Researcher: The target is a DUF4265 domain-containing protein from Micromonosporaceae, or possibly one domain of it, and the binder is a nanobody.

Target sequence: MHYVHVEAVRWIDEDWPGWVEVHLNEADGTVVSLIDKVPVFDDADRLAPGVEFPVGLEFPCDVLEWARDQVGNRLAVIRLHFSVEDENGRTIFTVGASTLTSRP

Starting binder: EVQLVESGGGLVQAGGSLRLSCAASGFIGNIEFTTWYRQAPGKEREWVAAITFYDLIKYADSVKGRFTISRDNSKNTVYLQMNSLKPEDTAVYYCNVERKVSRGKYIDYWGQGTQVTVSS

This is the structural model for those sequences.
């Protein structure tokens, strides 16, 4: 199972279950905004009222393809799990491989 | 169609215990979480405890340490064990399931509620 590092950056709504804006950084420097309910993003109870942003999170994804940039750094084309989308309906992003982790 | 049936409410003396059940029937989607809410007469409905599809458990401050939420996936049932009950816990308790369907859209399923009355 692959996970991509993302950051929660602000509350949209703190009332239970909560809505949060999460940022995903693409390899080209694009900052992607993802907005959804807290239970979708928070697998480890890191988002509680009064928390200081940004909050690092690990979000599940599928790696569709591996690639390299001109310098030789590894990139990954990933699909986010749980139907999480940016404002334009995108679910597929290109990230640096260093932003990914694997869990058993 | 998803149906939720609460049970386990009743009358109990302060300091006593009750165990509520929320049994789900029908298909429950991949991305969902269950929340117990309660509503006392003249008050707004408030969340009490929740369990997510990650099995993360959350409690409202007013019940933390006294209530325990749990799930039995083999029975499609979520439980709320309520201990050290106080008169202010008196309310109708509702089970809610939220299921994600698309782009920040959710469907809410509600049970009919079960009355809990705590006498002093």
């Amino acid at each position: 199972m692959h996970y991509v590092h993302v950051e929660a950056v602000r509350w949209i709504d703190e009332d239970w279950p909560g809505w949060v804006e999460v940022h995903l950084n693409e390899a080209d420097g694009t900052v992607v905004s993802l907005i959804d309910k807290v239970p979708v993003f928070d697998d480890a109870d890191r988002l509680a009222p009064g928390v200081e942003f940004p909050v690092g999170l690990e979000f599940p994804c599928d790696v569709l393809e591996w690639a390299r940039d001109q310098v030789g750094n590894r990139l990954a084309v990933i699909r986010l799990h749980f139907s999480v989308e940016d404002e334009n309906g995108r679910t597929i992003f290109t990230v640096g491989a260093s932003t990914l982790t694997s869990r058993p | 169609e998803v149906q939720l049936v609460e049970s386990g409410g009743g009358l109990v003396q302060a300091g006593g215990s009750l165990r509520l059940s929320c049994a789900a029937s029908g298909f429950i989607g991949n991305i969902e979480f269950t929340t117990w809410y309660r509503q006392a007469p003249g008050k707004e409905r408030e969340w009490v405890a929740a369990i997510t599809f990650y099995d993360l458990i959350k409690y409202a401050d007013s019940v933390k340490g006294r209530f325990t939420i749990s799930r039995d996936n083999s029975k499609n049932t979520v439980y709320l064990q309520m201990n050290s009950l106080k008169p202010e816990d008196t309310a109708v308790y509702y089970c809610n399931v939220e299921r994600k369907v698309s782009r920040g859209k959710y469907i809410d399923y509600w049970g009919q509620g079960t009355q809990v009355t705590v006498s002093s």

Where does it sit?

Modeller: It covers the target's Trp16, Pro17, Pro39, Val40 and Phe82, alongside Lys37 and several acidic residues. Numbering is sequential along each chain, not an antibody scheme. All structures and binding effects here are computed estimates that would need experimental confirmation.

Researcher: The first variant changes the binder's phenylalanine 33 to methionine, tyrosine 54 to glutamate and tyrosine 106 to isoleucine. Phe33 lies against target Pro17, Lys37 and Pro39. Tyr54 hydrogen-bonds to the target's Val40 backbone, and Tyr106 to its Asp36. Is this a better binder?

Modeller: No, it is predicted to be far poorer. Met33 keeps the same partners, but both tyrosine bonds disappear, and Glu54 turns to target His81. A carboxylate probably suits this acidic neighbourhood badly, though the three effects cannot be separated.

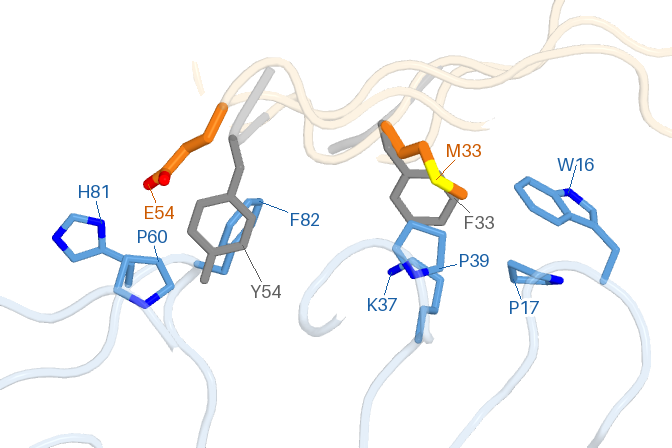
Tyrosine 54 to glutamate and phenylalanine 33 to methionine, with old side chains gray, new ones orange, and target residues including Pro39, His81 and Phe82 blue. Each close-up shows one of several predicted models, with close polar atoms joined by dashes; the description keeps to bonds found in a majority of the models.

Researcher: Isoleucine 31 in CDR1 touches target Phe82. Which way does binding move with isoleucine 31 to leucine?

Modeller: Upward in the prediction, making this the best design so far. Leu31 has no steady target contact, but binder Phe33 now reaches target Trp16, and binder Phe53 reaches Pro39. Losing the branch near the backbone may let the loops settle differently.

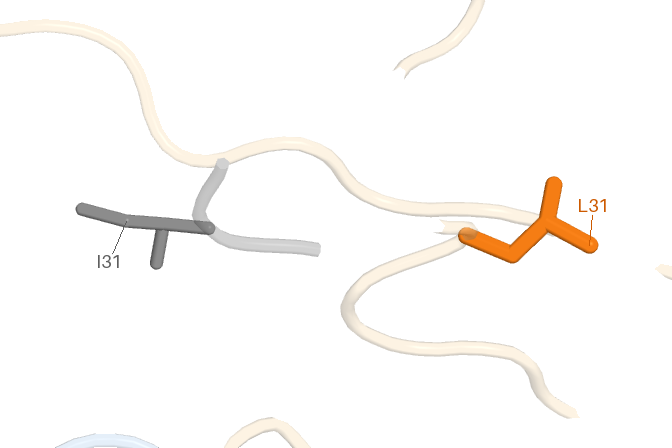
Isoleucine 31 to leucine, with no target residue close enough to be drawn.

Researcher: Phe33 now rests on target Trp16, Pro17 and Pro39. With phenylalanine 33 to lysine, would binding get stronger?

Modeller: No, it is expected to weaken greatly, and no reliable bound arrangement emerges. A positive charge is probably costly among nonpolar rings, close to the target's own Lys37.

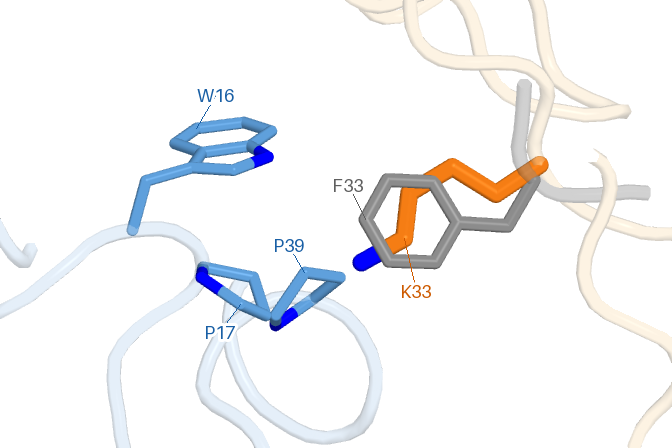
Phenylalanine 33 to lysine, laid onto the earlier pose beside target Trp16, Pro17 and Pro39.

Researcher: Take phenylalanine 33 to tyrosine, alanine 50 to glutamate and threonine 52 to serine. In CDR2, Ala50 touches target Trp16 and Thr52 touches Pro39. Could these weaken the interaction?

Modeller: Yes, severely, according to the model, which cannot place the binder with confidence. All three add polarity or remove carbon at a nonpolar patch, a plausible shared cause.

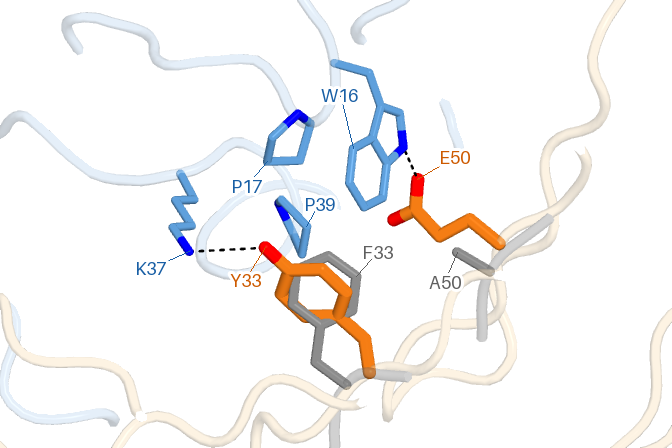
Phenylalanine 33 to tyrosine and alanine 50 to glutamate near target Trp16, Pro17 and Pro39.

Researcher: What about phenylalanine 33 to lysine, lysine 100 to arginine and tyrosine 106 to methionine? In CDR3, Lys100 forms a salt bridge with target Asp36, and Tyr106 hydrogen-bonds to it. Does that beat the best design so far?

Modeller: No, predicted binding is much poorer, with no dependable pose. Lys33 does that alone, so this says little about the other mutations.

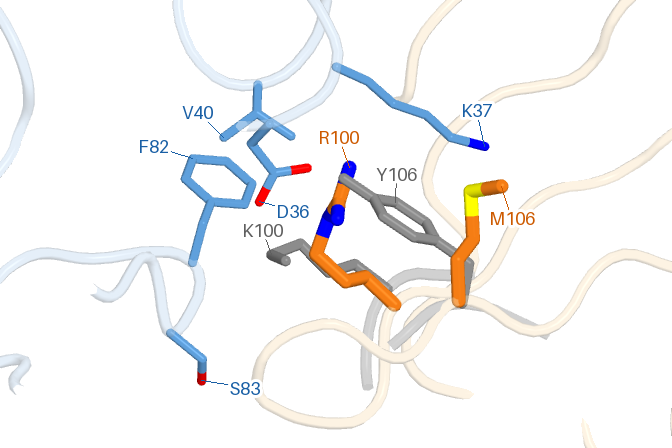
Lysine 100 to arginine and tyrosine 106 to methionine, laid onto the earlier pose near target Asp36, Lys37 and Phe82.

Researcher: Binder Glu98 forms a salt bridge with target Lys37. Where does glutamate 98 to leucine take binding?

Modeller: Downward, as computed. Leucine still touches the lysine but cannot balance its charge, which suggests the ion pair matters.

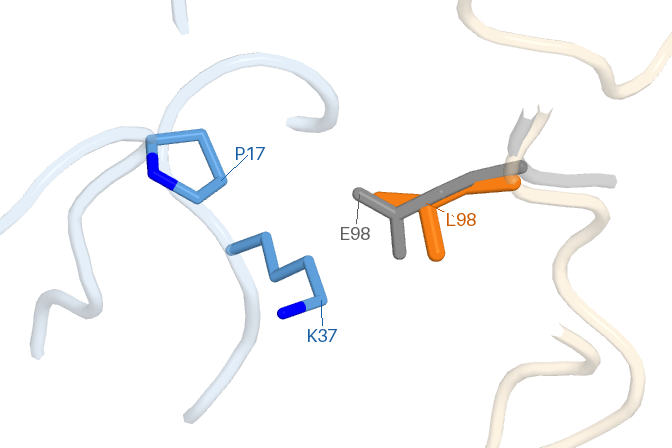
Glutamate 98 to leucine beside target Pro17 and Lys37.

Researcher: Would phenylalanine 33 to histidine, at the target's tryptophan and prolines, strengthen binding?

Modeller: No, it is predicted to weaken. His33 keeps target Trp16 and Pro39 but loses Pro17. The smaller, more polar ring probably covers the patch less well.

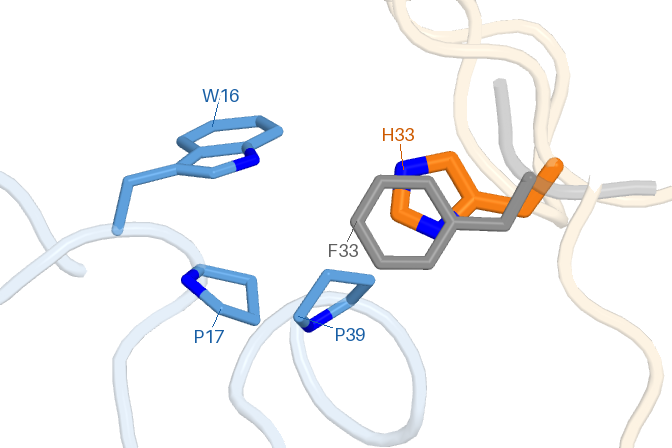
Phenylalanine 33 to histidine beside target Trp16, Pro17 and Pro39.

Researcher: Consider phenylalanine 33 to tyrosine, phenylalanine 53 to tyrosine and glycine 104 to serine. Phe53 lies on target Pro39, Val40 and Phe82, while Gly104 only grazes Asp36, Ser83 and Glu85. Could binding suffer?

Modeller: Yes, the model suggests it does. Tyr53 keeps its partners and Ser104 remains marginal, but Tyr33 retains only target Pro39. Its hydroxyl may fit poorly, although that mutation is not isolated.

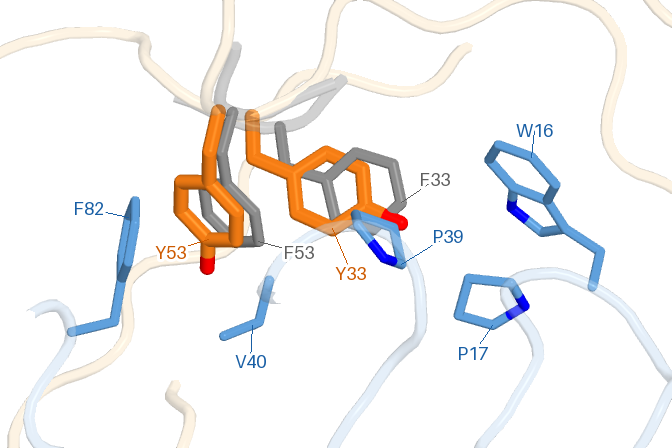
Phenylalanine 53 to tyrosine and phenylalanine 33 to tyrosine near target Trp16, Pro39, Val40 and Phe82.

Researcher: Is the binder better with phenylalanine 53 to tryptophan, on that same patch, and arginine 103 to lysine? Arg103 leans on target Glu85.

Modeller: Yes, it is predicted to be better, and both mutations carry forward alongside Leu31. Trp53 keeps target Pro39, Val40 and Phe82, while Lys103 only brushes Glu85. The larger ring may bury more surface, but either change could be responsible.

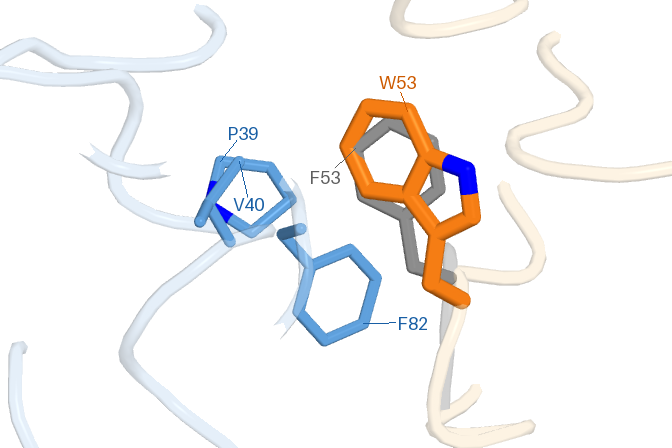
Phenylalanine 53 to tryptophan beside target Pro39, Val40 and Phe82.

Researcher: Binder Glu32 has no steady contact. Which way do glutamate 32 to leucine and lysine 103 to arginine move binding?

Modeller: Predicted binding falls. Leu32 finds no lasting partner, and although Arg103 meets target Glu85, Trp53 loses Pro39 and Val40, and Phe33 loses Trp16. Looser nonpolar packing may outweigh the gain.

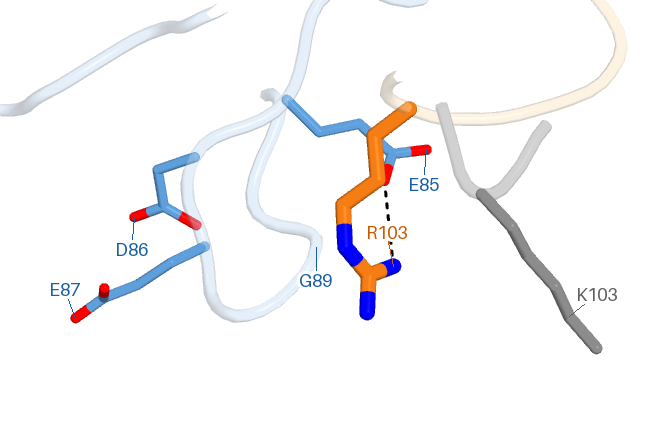
Lysine 103 to arginine near target Glu85, Asp86 and Glu87.

Researcher: If the binder carried phenylalanine 33 to methionine with lysine 103 to arginine, would it hold more tightly? Phe33 still covers the target's tryptophan and prolines.

Modeller: No, it is expected to hold far less tightly. Arg103 spreads along target Glu85, Asp86 and Glu87, but Met33 keeps only Pro39. More contact with the acidic loop apparently does not compensate.

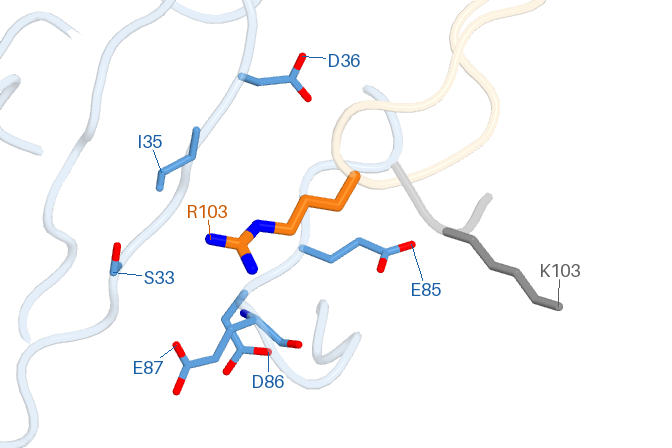
Lysine 103 to arginine near target Asp36, Glu85, Asp86 and Glu87.

Researcher: Could phenylalanine 33 to alanine and tryptophan 53 to methionine weaken things? Both rings touch target Pro39.

Modeller: Yes, weaker binding is predicted. Ala33 hardly reaches Pro39, and Met53 keeps only target Val40 and Phe82. Binder Glu32 gains a salt bridge to Lys37, but that seems insufficient to replace two rings.

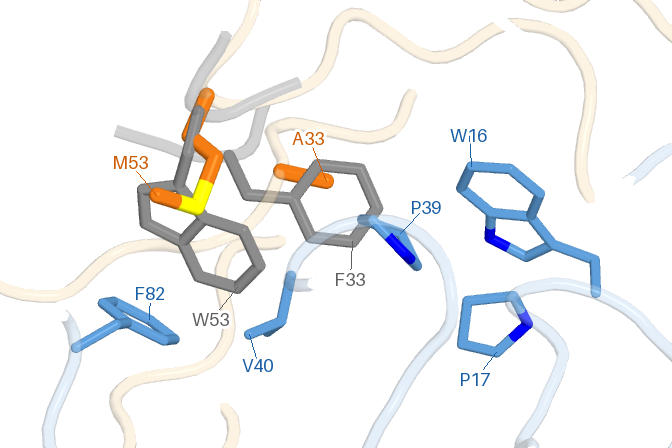
Tryptophan 53 to methionine and phenylalanine 33 to alanine near target Trp16, Pro39, Val40 and Phe82.

Researcher: Do leucine 56 to aspartate, glycine 104 to leucine and tyrosine 106 to isoleucine make a better binder? Leu56 touches target Asp45, Gly104 has no steady partner, and Tyr106 contacts target Asp36 and Lys37.

Modeller: No, a far poorer one in the prediction, without a trustworthy pose. Asp56 could repel target Asp45, Leu104 could strain the loop, and isoleucine cannot make the tyrosine's hydrogen bond.

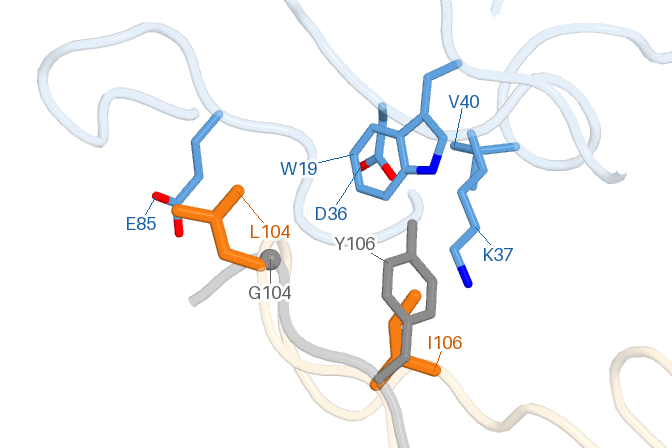
Tyrosine 106 to isoleucine and glycine 104 to leucine, laid onto the earlier pose near target Asp36, Lys37 and Glu85.

Researcher: Where does binding go with tryptophan 53 to methionine, aspartate 55 to glycine and lysine 103 to arginine? Of these, only Asp55 makes no real approach to the target.

Modeller: Down, by the model's estimate. Met53 keeps the tryptophan's partners, Gly55 finds none, and Arg103 meets target Glu85. Binder Phe33 slips off target Trp16, which may contribute, but the cause is unclear.

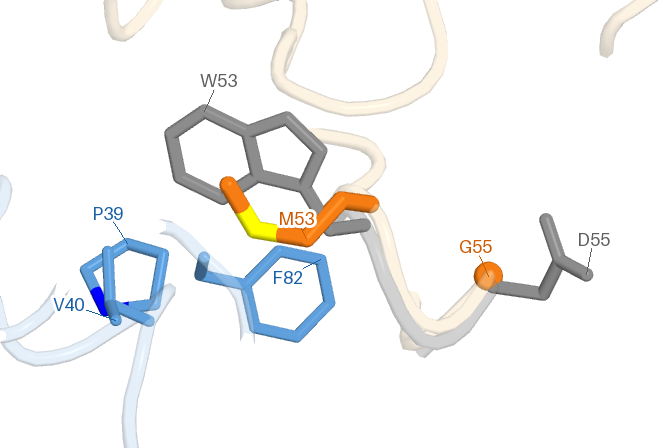
Tryptophan 53 to methionine and aspartate 55 to glycine near target Pro39, Val40 and Phe82.

Researcher: Would phenylalanine 33 to methionine alone strengthen binding at target Trp16, Pro17 and Pro39?

Modeller: No, it is computed to weaken, with Met33 touching only Pro39. The loss is smaller than when Arg103 accompanies it, suggesting that arginine adds a penalty in this setting.

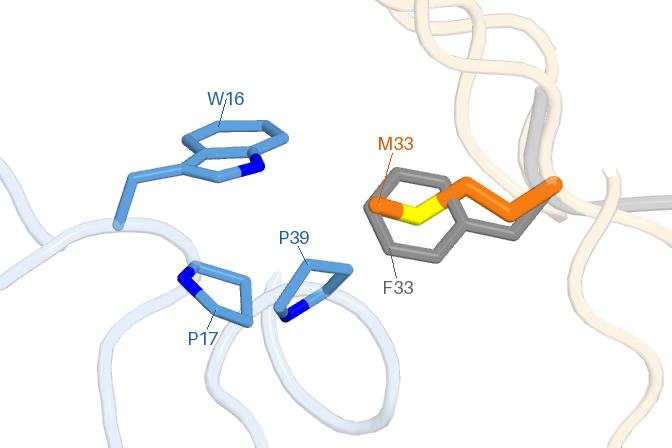
Phenylalanine 33 to methionine beside target Trp16, Pro17 and Pro39.

Researcher: Now take glutamate 32 to leucine, phenylalanine 33 to methionine and lysine 103 to histidine. Glu32 is unengaged, Phe33 covers its usual patch, and Lys103 skims target Glu85. Could this weaken the interaction?

Modeller: Unlikely; it is predicted to strengthen it, giving a new best design so far. Leu32 nestles against target Lys37, Pro39, Val40 and Phe82, while Met33 covers Trp16, Pro17 and Pro39. His103 hydrogen-bonds to target Glu87 and the Glu85 backbone, and Trp53 to the Pro39 backbone. Leu32 and Met33 each appear in losing variants, so they may fit only together, or depend on His103.

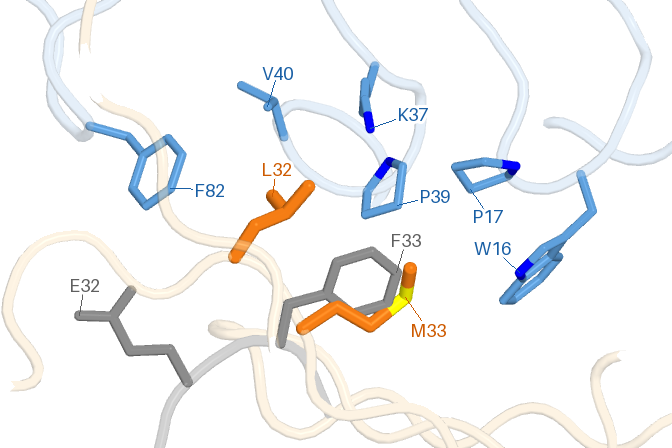
Phenylalanine 33 to methionine and glutamate 32 to leucine near target Trp16, Lys37, Pro39 and Phe82.

Researcher: From there, are leucine 32 to tryptophan, tyrosine 54 to isoleucine and histidine 103 to asparagine an improvement? Besides the contacts just described, Tyr54 bonds to the target's Val40 backbone and lies along Phe41, Asp42 and Asp43.

Modeller: No, the predicted binding is far poorer. Trp32 has no stable contact, Ile54 loses the backbone bond, and Asn103 bonds to target Glu85 but not Glu87. Tryptophan may be too bulky here, though all three lose something.

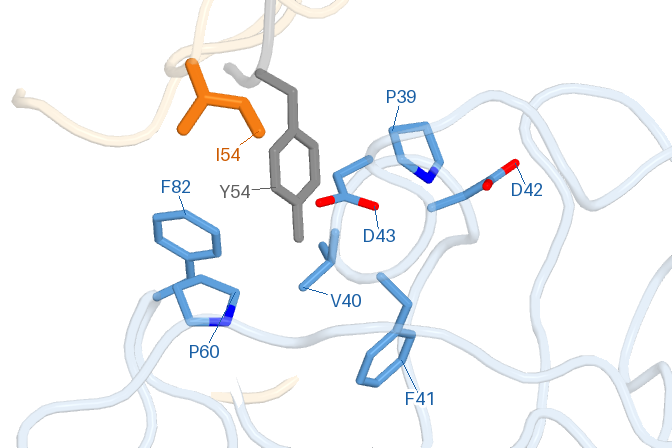
Tyrosine 54 to isoleucine near target Val40, Asp42, Asp43 and Phe82.

Researcher: Which design comes out best overall?

Modeller: The one with Leu31, Leu32, Met33, Trp53 and His103. It is predicted to bind far better than the start, with a confidently modelled interface.

Final binder: EVQLVESGGGLVQAGGSLRLSCAASGFIGNLLMTTWYRQAPGKEREWVAAITWYDLIKYADSVKGRFTISRDNSKNTVYLQMNSLKPEDTAVYYCNVERKVSHGKYIDYWGQGTQVTVSS

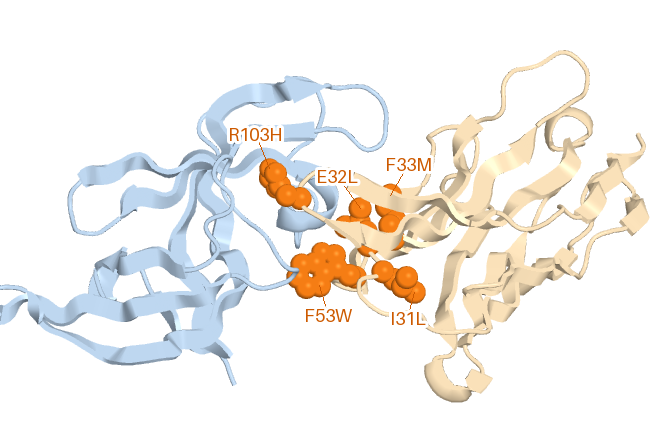
The whole final complex, with the target pale blue, the binder pale orange and side chains that differ from the start as orange spheres.

Researcher: What does this target want from a binder?

Modeller: The predictions favor a nonpolar centre with matched polar groups around it. Binder Leu32, Met33 and Trp53 cover the target surface from Trp16 across Pro39 and Val40 to Phe82, while Trp47 and Ala50 also enclose Trp16. Position 33 prefers phenylalanine unless methionine comes with Leu32 and His103.

Around that centre, the favored design keeps binder Tyr54 bonded to the target's Val40 backbone and Tyr106 to Asp36. Binder Glu98 pairs with target Lys37, Lys58 with Asp45, and Lys100 with Asp36, while His103 hydrogen-bonds to the acidic loop.

The predictions disfavor charged or polar side chains at 33 and removing the charge at 98. With less certainty, because these mutations come in groups, they also argue against new acids at 50, 54 or 56, a bulky ring at 32, arginine at 103, and replacing Tyr54 or Tyr106.